# Nanobody mutations against an HTH cro/C1-type domain-containing protein

The target is an HTH cro/C1-type domain-containing protein from Alphaproteobacteria.

Target sequence: MTPSQCRAARALVAMSQDRLAEASGVAKRTIASFEKEGRQPYERTIAALRDALESAGVEFIAENGGGAGVRLKNGVE

Starting nanobody, numbered sequentially rather than by an antibody scheme: EVQLVESGGGLVQPGRSLTLSCAASGSISDSDGVGWYRQAPGKQRELVAAIIEEDTYYADSVKGRFTISRDNAKNSIYLQMNSLRPEDTALYYCARKLETRPNTEYWGQGTQVTVSS

Co-folded model of the target and the binder:
Amino acid sequence: MTPSQCRAARALVAMSQDRLAEASGVAKRTIASFEKEGRQPYERTIAALRDALESAGVEFIAENGGGAGVRLKNGVE
Amino acid sequence: EVQLVESGGGLVQPGRSLTLSCAASGSISDSDGVGWYRQAPGKQRELVAAIIEEDTYYADSVKGRFTISRDNAKNSIYLQMNSLRPEDTALYYCARKLETRPNTEYWGQGTQVTVSS
């Protein structure tokens, strides 16, 4: 999950950085630094953010030849 | 009830610019998530740009050329598209998710953008 994917996912599920911090247990400052400055947090911190966003209804699109991205699980159609 | 209407599409030459507008029927909030999507014939719909509060996302294919913005006073969301290329040709949709209705996503009807000499 990239900084850009994290921002996109939050927009897709209408989740502020504050709400993501609450849902993931990751400090808001950590989220902001990751999204704004590209600072790489620990791998388990990235997993916590991704898990919270996936639980909120986001699907992360892997680099399998289709380009990196995000979408809503129910919004595929 | 939230309704979204896109406008600003058209036929333009490569290298030109267009501004797409997405007018919402009700008040919009910074806490709402808004995205611009596009779909070319025979291809899957892709997220092009998104905004929540002051935070934005752009797909790599449009980064540096497209800008998303929100004007709450006008209840509108904009996509400024610069340096247009033939591969930007698609039907462009805006979609909105309200913080207060997290299980519902609202879509516009789409506006066609065609980039061709």

All structures here are computer models, and every effect on binding is predicted from them, not measured.

1. What happens when the binder takes S31A and G33V, both in CDR1? The modelled interface deteriorates. Ser31 grazes target Ala14, and Gly33 grazes target Ala11 and Ala14, whereas the mutant cannot be placed reliably. Valine may need more room than the glycine site offers, but the two mutations are not separated.

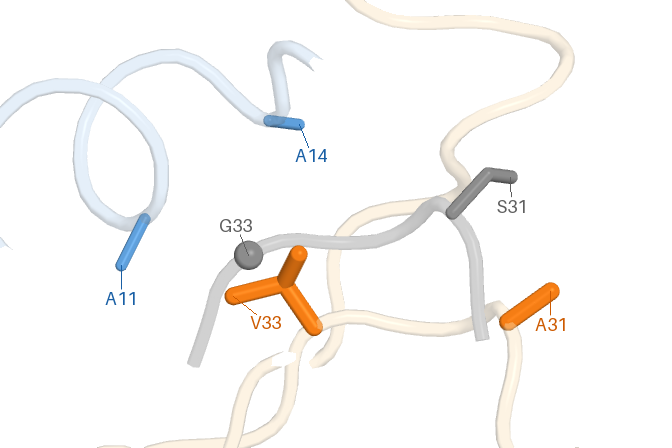
G33V and S31A with target Ala11 and Ala14, showing old side chains in gray, new ones in orange and target residues in blue. Each close-up shows one of several predicted models, with close polar atoms joined by dashes; some don't hold up in repeat predictions, and the text doesn't count them.

2. How does S31G fare alone? The prediction is essentially unchanged, so the parent sequence stays. Glycine brushes target Ala14 just as serine does, suggesting that the hydroxyl adds little.

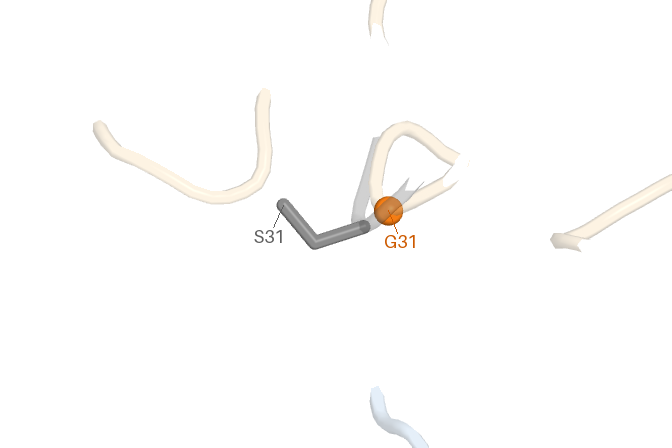
S31G, with no target residue near enough to draw.

3. What does E99Y do in CDR3? The modelled interaction stays about level, and the mutation is not kept. Binder Glu99 forms a salt bridge with target Arg19, while tyrosine only skims target Ala14. That charge pair appears dispensable.

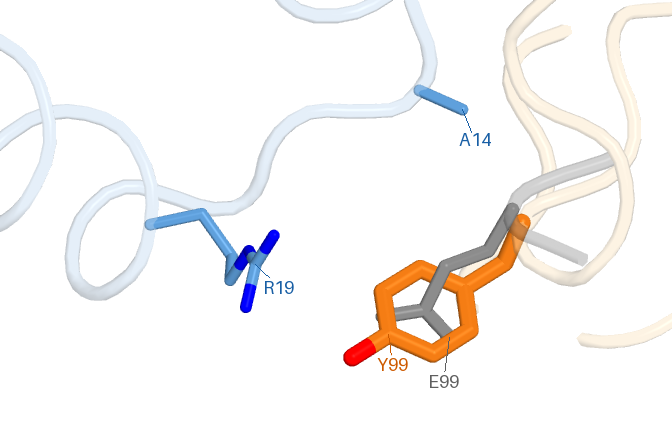
E99Y with target Ala14 and Arg19.

4. What follows from pairing G33S in CDR1 with E105R in CDR3? The result is a predicted loss. In the parent sequence, Gly33 lightly touches target Ala11 and Ala14, and Glu105 rests against target Leu72; the mutant has no dependable binding arrangement. Either crowding at position 33 or the charge reversal could be responsible.

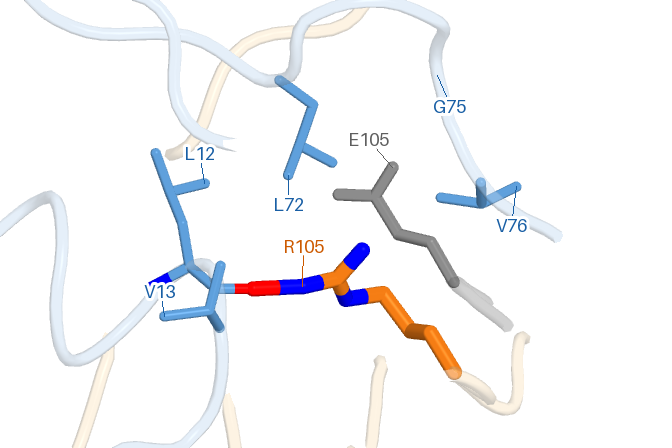
E105R with target Leu12, Val13, Leu72, Gly75 and Val76.

5. How do I52E and D55H in CDR2 affect the design? The modelled interaction gets weaker. Binder Ile52 lies against target Arg10, Ala11, Ala14 and Met15, while binder Asp55 pairs with target Arg10, close to the target's acidic Glu35. The mutant's position is uncertain. Burying a charge on a largely nonpolar patch is a plausible cost, although histidine may also contribute.

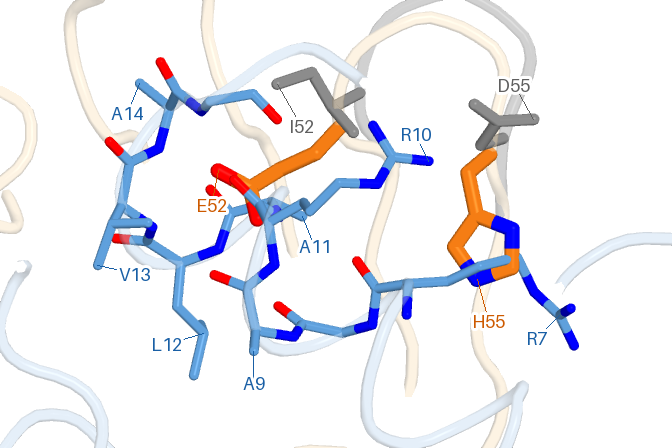
I52E and D55H laid onto the earlier design's pose, with target Arg7 through Met15.

6. Where does S31F in CDR1 lead when combined with K97V in CDR3? It leads to a predicted loss, with no trustworthy placement of the binder. The original Lys97 leans on target Val13 and Ala14, and binder Ser31 just reaches Ala14. Valine may lack the reach of lysine's hydrocarbon stem, or phenylalanine may be too bulky.

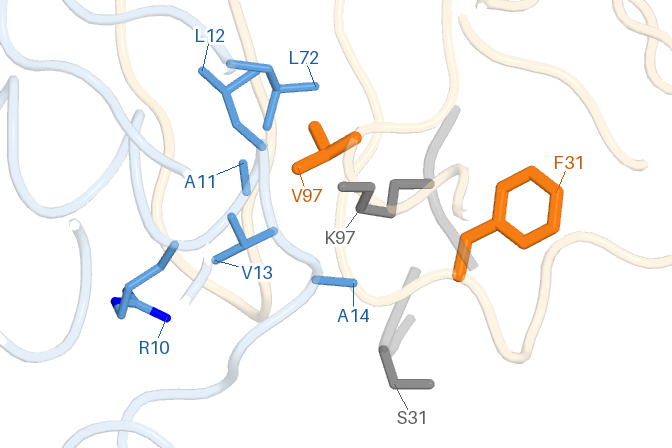
K97V and S31F laid onto the earlier design's pose, with target Arg10 through Ala14 and Leu72.

7. What comes of making E99Y together with T104Y in CDR3? The modelled interface improves, and this becomes the parent sequence. The binder shifts, and Tyr99 replaces the salt bridge to target Arg19 with packing and a backbone hydrogen bond to the same residue. Binder Ile52 and Glu53 gain contact with target Ser16, and Glu53 forms a salt bridge with target Arg10. In exchange, binder Thr56 loses its backbone hydrogen bond to target Arg7, and binder Tyr57 leaves target Ser4 and Ala8. Position 104 makes no lasting target contact before or after. Since E99Y alone is neutral, Tyr104 seems to act indirectly, perhaps by reshaping the loop along with Tyr99.

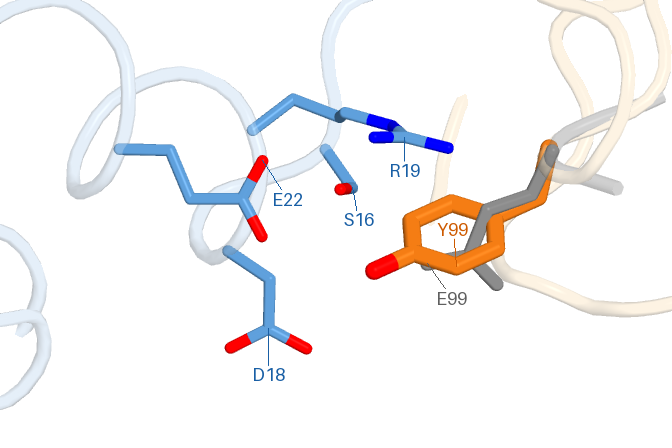
E99Y with target Ser16, Asp18, Arg19 and Glu22, the old binder laid onto the new pose.

8. What is the effect of G33D in CDR1 with D55S in CDR2? There is a large predicted loss. Binder Gly33 grazes target Ala14, and binder Asp55 now forms salt bridges with target Arg7 and Arg10, still near Glu35. The mutant finds no convincing fit. Aspartate may bring unwelcome bulk and charge to position 33, but this round cannot distinguish that from losing the bridges.

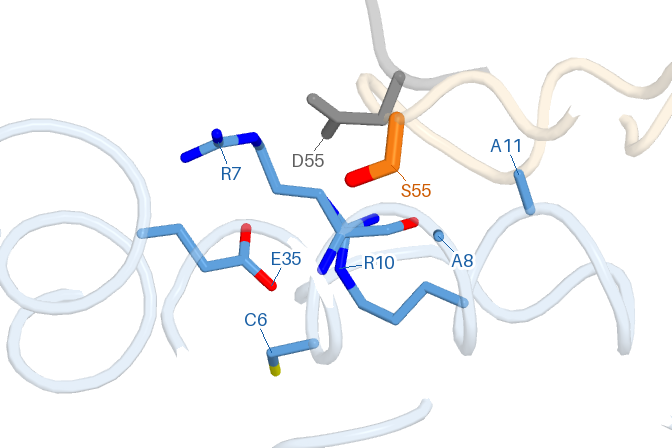
D55S laid onto the earlier design's pose, with target residues including Arg7, Arg10 and Glu35.

9. And what about D55A by itself? The modelled interaction gets stronger, and the mutation is carried forward. Ala55 keeps the packing against target Arg7 while giving up the salt bridges to target Arg7 and Arg10. It also removes a negative charge from beside target Glu35, and relief of that repulsion may outweigh the bridges. This points suspicion at G33D in round 8, though serine is not tested alone.

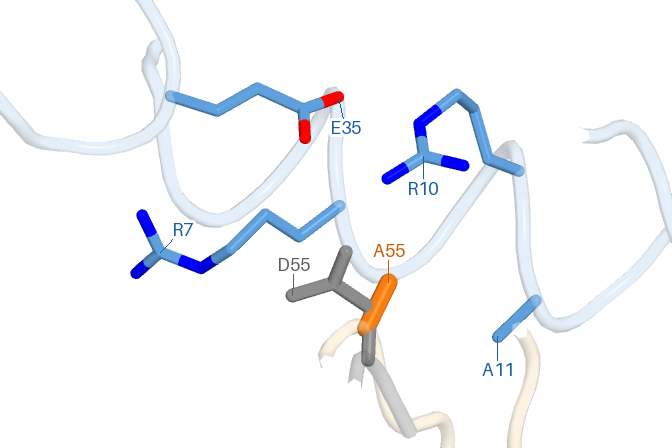
D55A with target Arg7, Arg10, Ala11 and Glu35.

10. How does the design respond to G33P in CDR1 and I52F in CDR2? The modelled interface deteriorates sharply. Binder Ile52 nestles among target Arg10, Ala11, Ala14, Met15 and Ser16, with binder Gly33 at the edge of Ala14; the mutant cannot be positioned with confidence. The aromatic ring may overfill this site, and proline may distort CDR1.

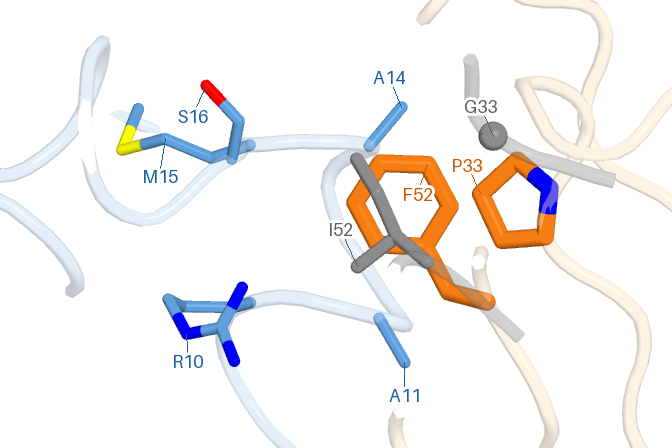
I52F and G33P with target Arg10, Ala11, Ala14, Met15 and Ser16.

11. What do the neighbouring CDR2 mutations T56M and Y57Q bring? They bring a predicted loss. Binder Thr56 skims target Arg7, Ala8 and Ala11, and methionine skims only the alanines. Binder Tyr57 covers target Ala11, Leu12 and Val70, whereas glutamine contacts Ala8 and Leu12 and hydrogen-bonds to the Val70 backbone. The new bond may not repay the loss of a ring on nonpolar surface, although Met56 could share the blame.

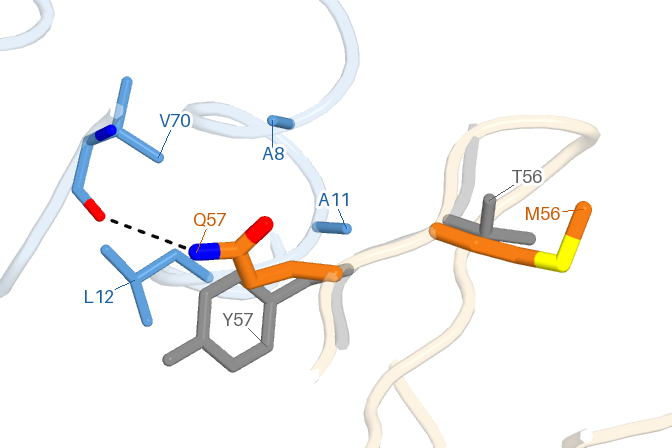
Y57Q and T56M with target Ala8, Ala11, Leu12 and Val70.

12. What does I52W do as a single mutation? The modelled interaction gets much weaker. Isoleucine's fit against the target patch from Arg10 to Ser16 gives way to an unreliable placement. Tryptophan is hydrophobic too, so its size and rigid shape are the likely problem, consistent with the phenylalanine variant.

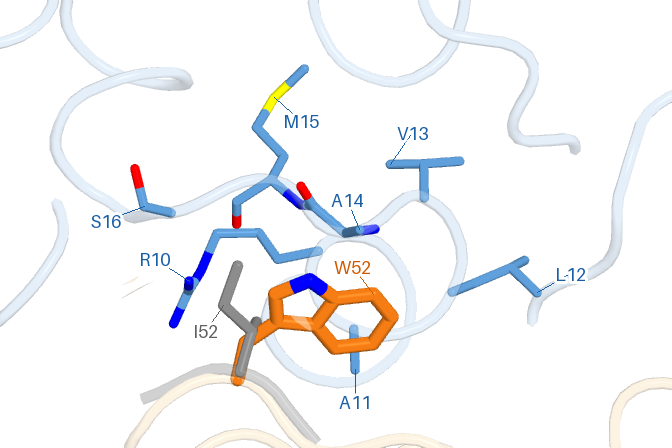
I52W laid onto the earlier design's pose, with target Arg10 through Ser16.

13. What happens when I52V and E53D shorten adjacent CDR2 side chains? The modelled interface deteriorates. Binder Val52 keeps most of isoleucine's contacts but misses target Ala14. Binder Asp53 retains the salt bridge to target Arg10, contact with Ser16 and a hydrogen bond to the Gln17 backbone, yet no longer packs against Gln17. Binder Tyr99 also loses contact with target Ser16. Together, the shorter side chains seem to loosen the fit.

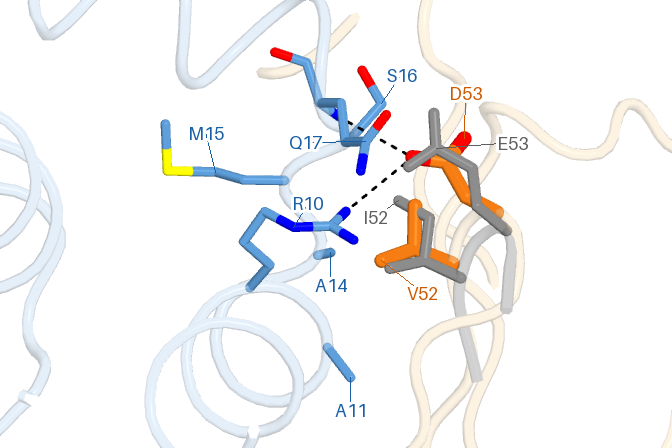
I52V and E53D with target Arg10, Ala11 and Ala14 through Gln17.

14. How does E53D perform on its own? It gives a predicted loss. Aspartate preserves the salt bridge to target Arg10 and the hydrogen bond to the Gln17 backbone, but glutamate's packing against target Ser16 and Gln17 disappears. With charge unchanged, the extra methylene appears to matter. This mutation could also account for round 13, leaving valine's own effect unknown.

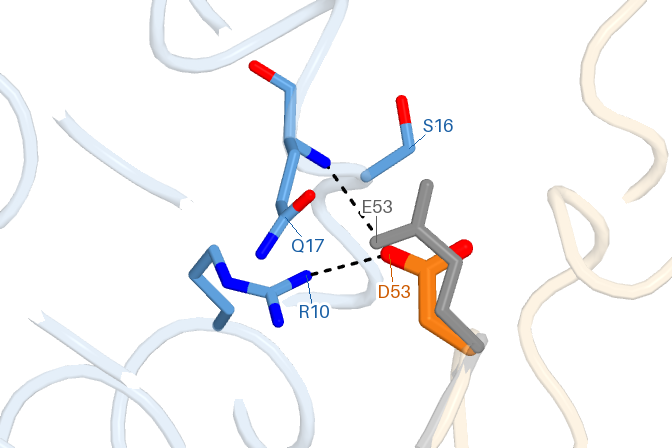
E53D with target Arg10, Ser16 and Gln17.

15. What results from V34L in CDR1 with E105M in CDR3? The pair yields a predicted gain, and both join the parent sequence. Neither position holds a steady contact with the target just before or after this change. The contacts therefore do not explain the gain, and neither mutation can be credited alone.

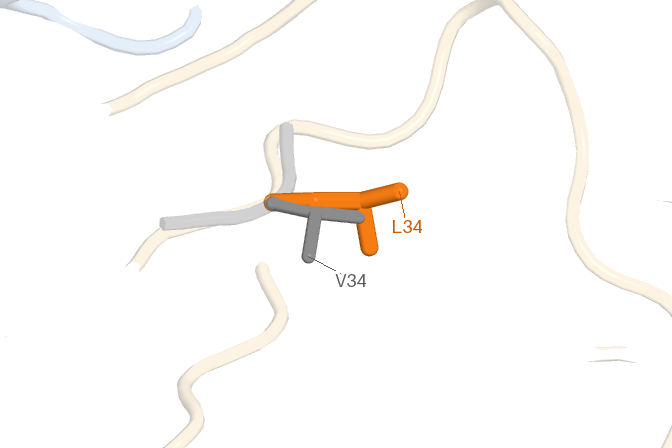
V34L, with no target residue near enough to draw.

16. What does I52Q do in CDR2? The modelled interaction becomes far weaker, so isoleucine stays. The parent's packing against target Arg10, Ala11, Ala14, Met15 and Ser16 has no reliable counterpart in the mutant. Glutamine is fairly close in size, so its polar amide and unbranched shape probably suit this patch poorly.

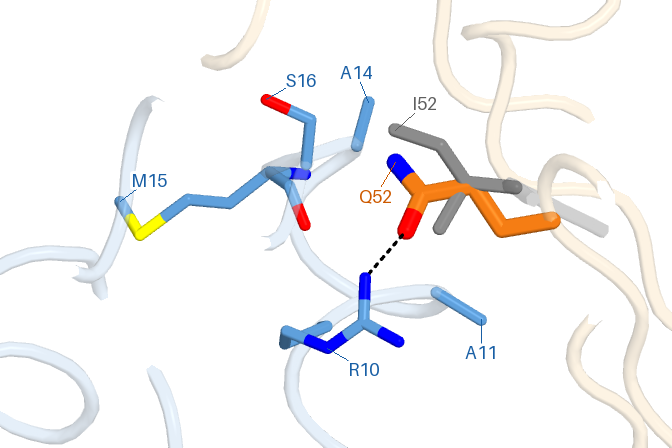
I52Q with target Arg10, Ala11, Ala14, Met15 and Ser16.

The best design comes from round 15 and carries V34L, D55A, E99Y, T104Y and E105M. It shows a large predicted gain over the start, and its interface is modelled with moderate confidence.

Final sequence: EVQLVESGGGLVQPGRSLTLSCAASGSISDSDGLGWYRQAPGKQRELVAAIIEEATYYADSVKGRFTISRDNAKNSIYLQMNSLRPEDTALYYCARKLYTRPNYMYWGQGTQVTVSS

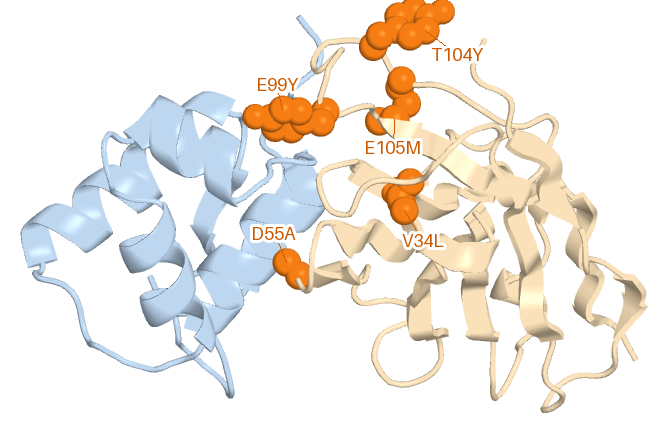
The whole final complex, with the target pale blue, the binder pale orange and side chains that differ from the start as orange spheres.

The predictions favor a binder whose CDR2 carries the interface along target Arg7 to Gln17. They prefer isoleucine at binder position 52, a branched hydrophobic side chain on the patch around target Ala11 and Ala14. At 53 they prefer glutamate, long enough to pair with target Arg10 while lying against Ser16 and Gln17. Small, neutral alanine suits position 55 beside target Arg7, and binder Ala50 contacts target Ala11. Tyrosine at 57 probably suits the nonpolar surface of target Ala11, Leu12 and Val70.

In CDR3, Lys97 rests on target Ala14, and Tyr99 engages target Ser16 and Arg19. The favored binder pairs Tyr99 with Tyr104 and includes Leu34 with Met105, although these last three make no steady target contact.

The predictions argue against aromatic or polar residues at binder position 52, a shorter acid at 53, and a negative charge at 55 near target Glu35. Glycine is the safest choice at binder position 33: every replacement tried accompanies a predicted loss, though always alongside another mutation.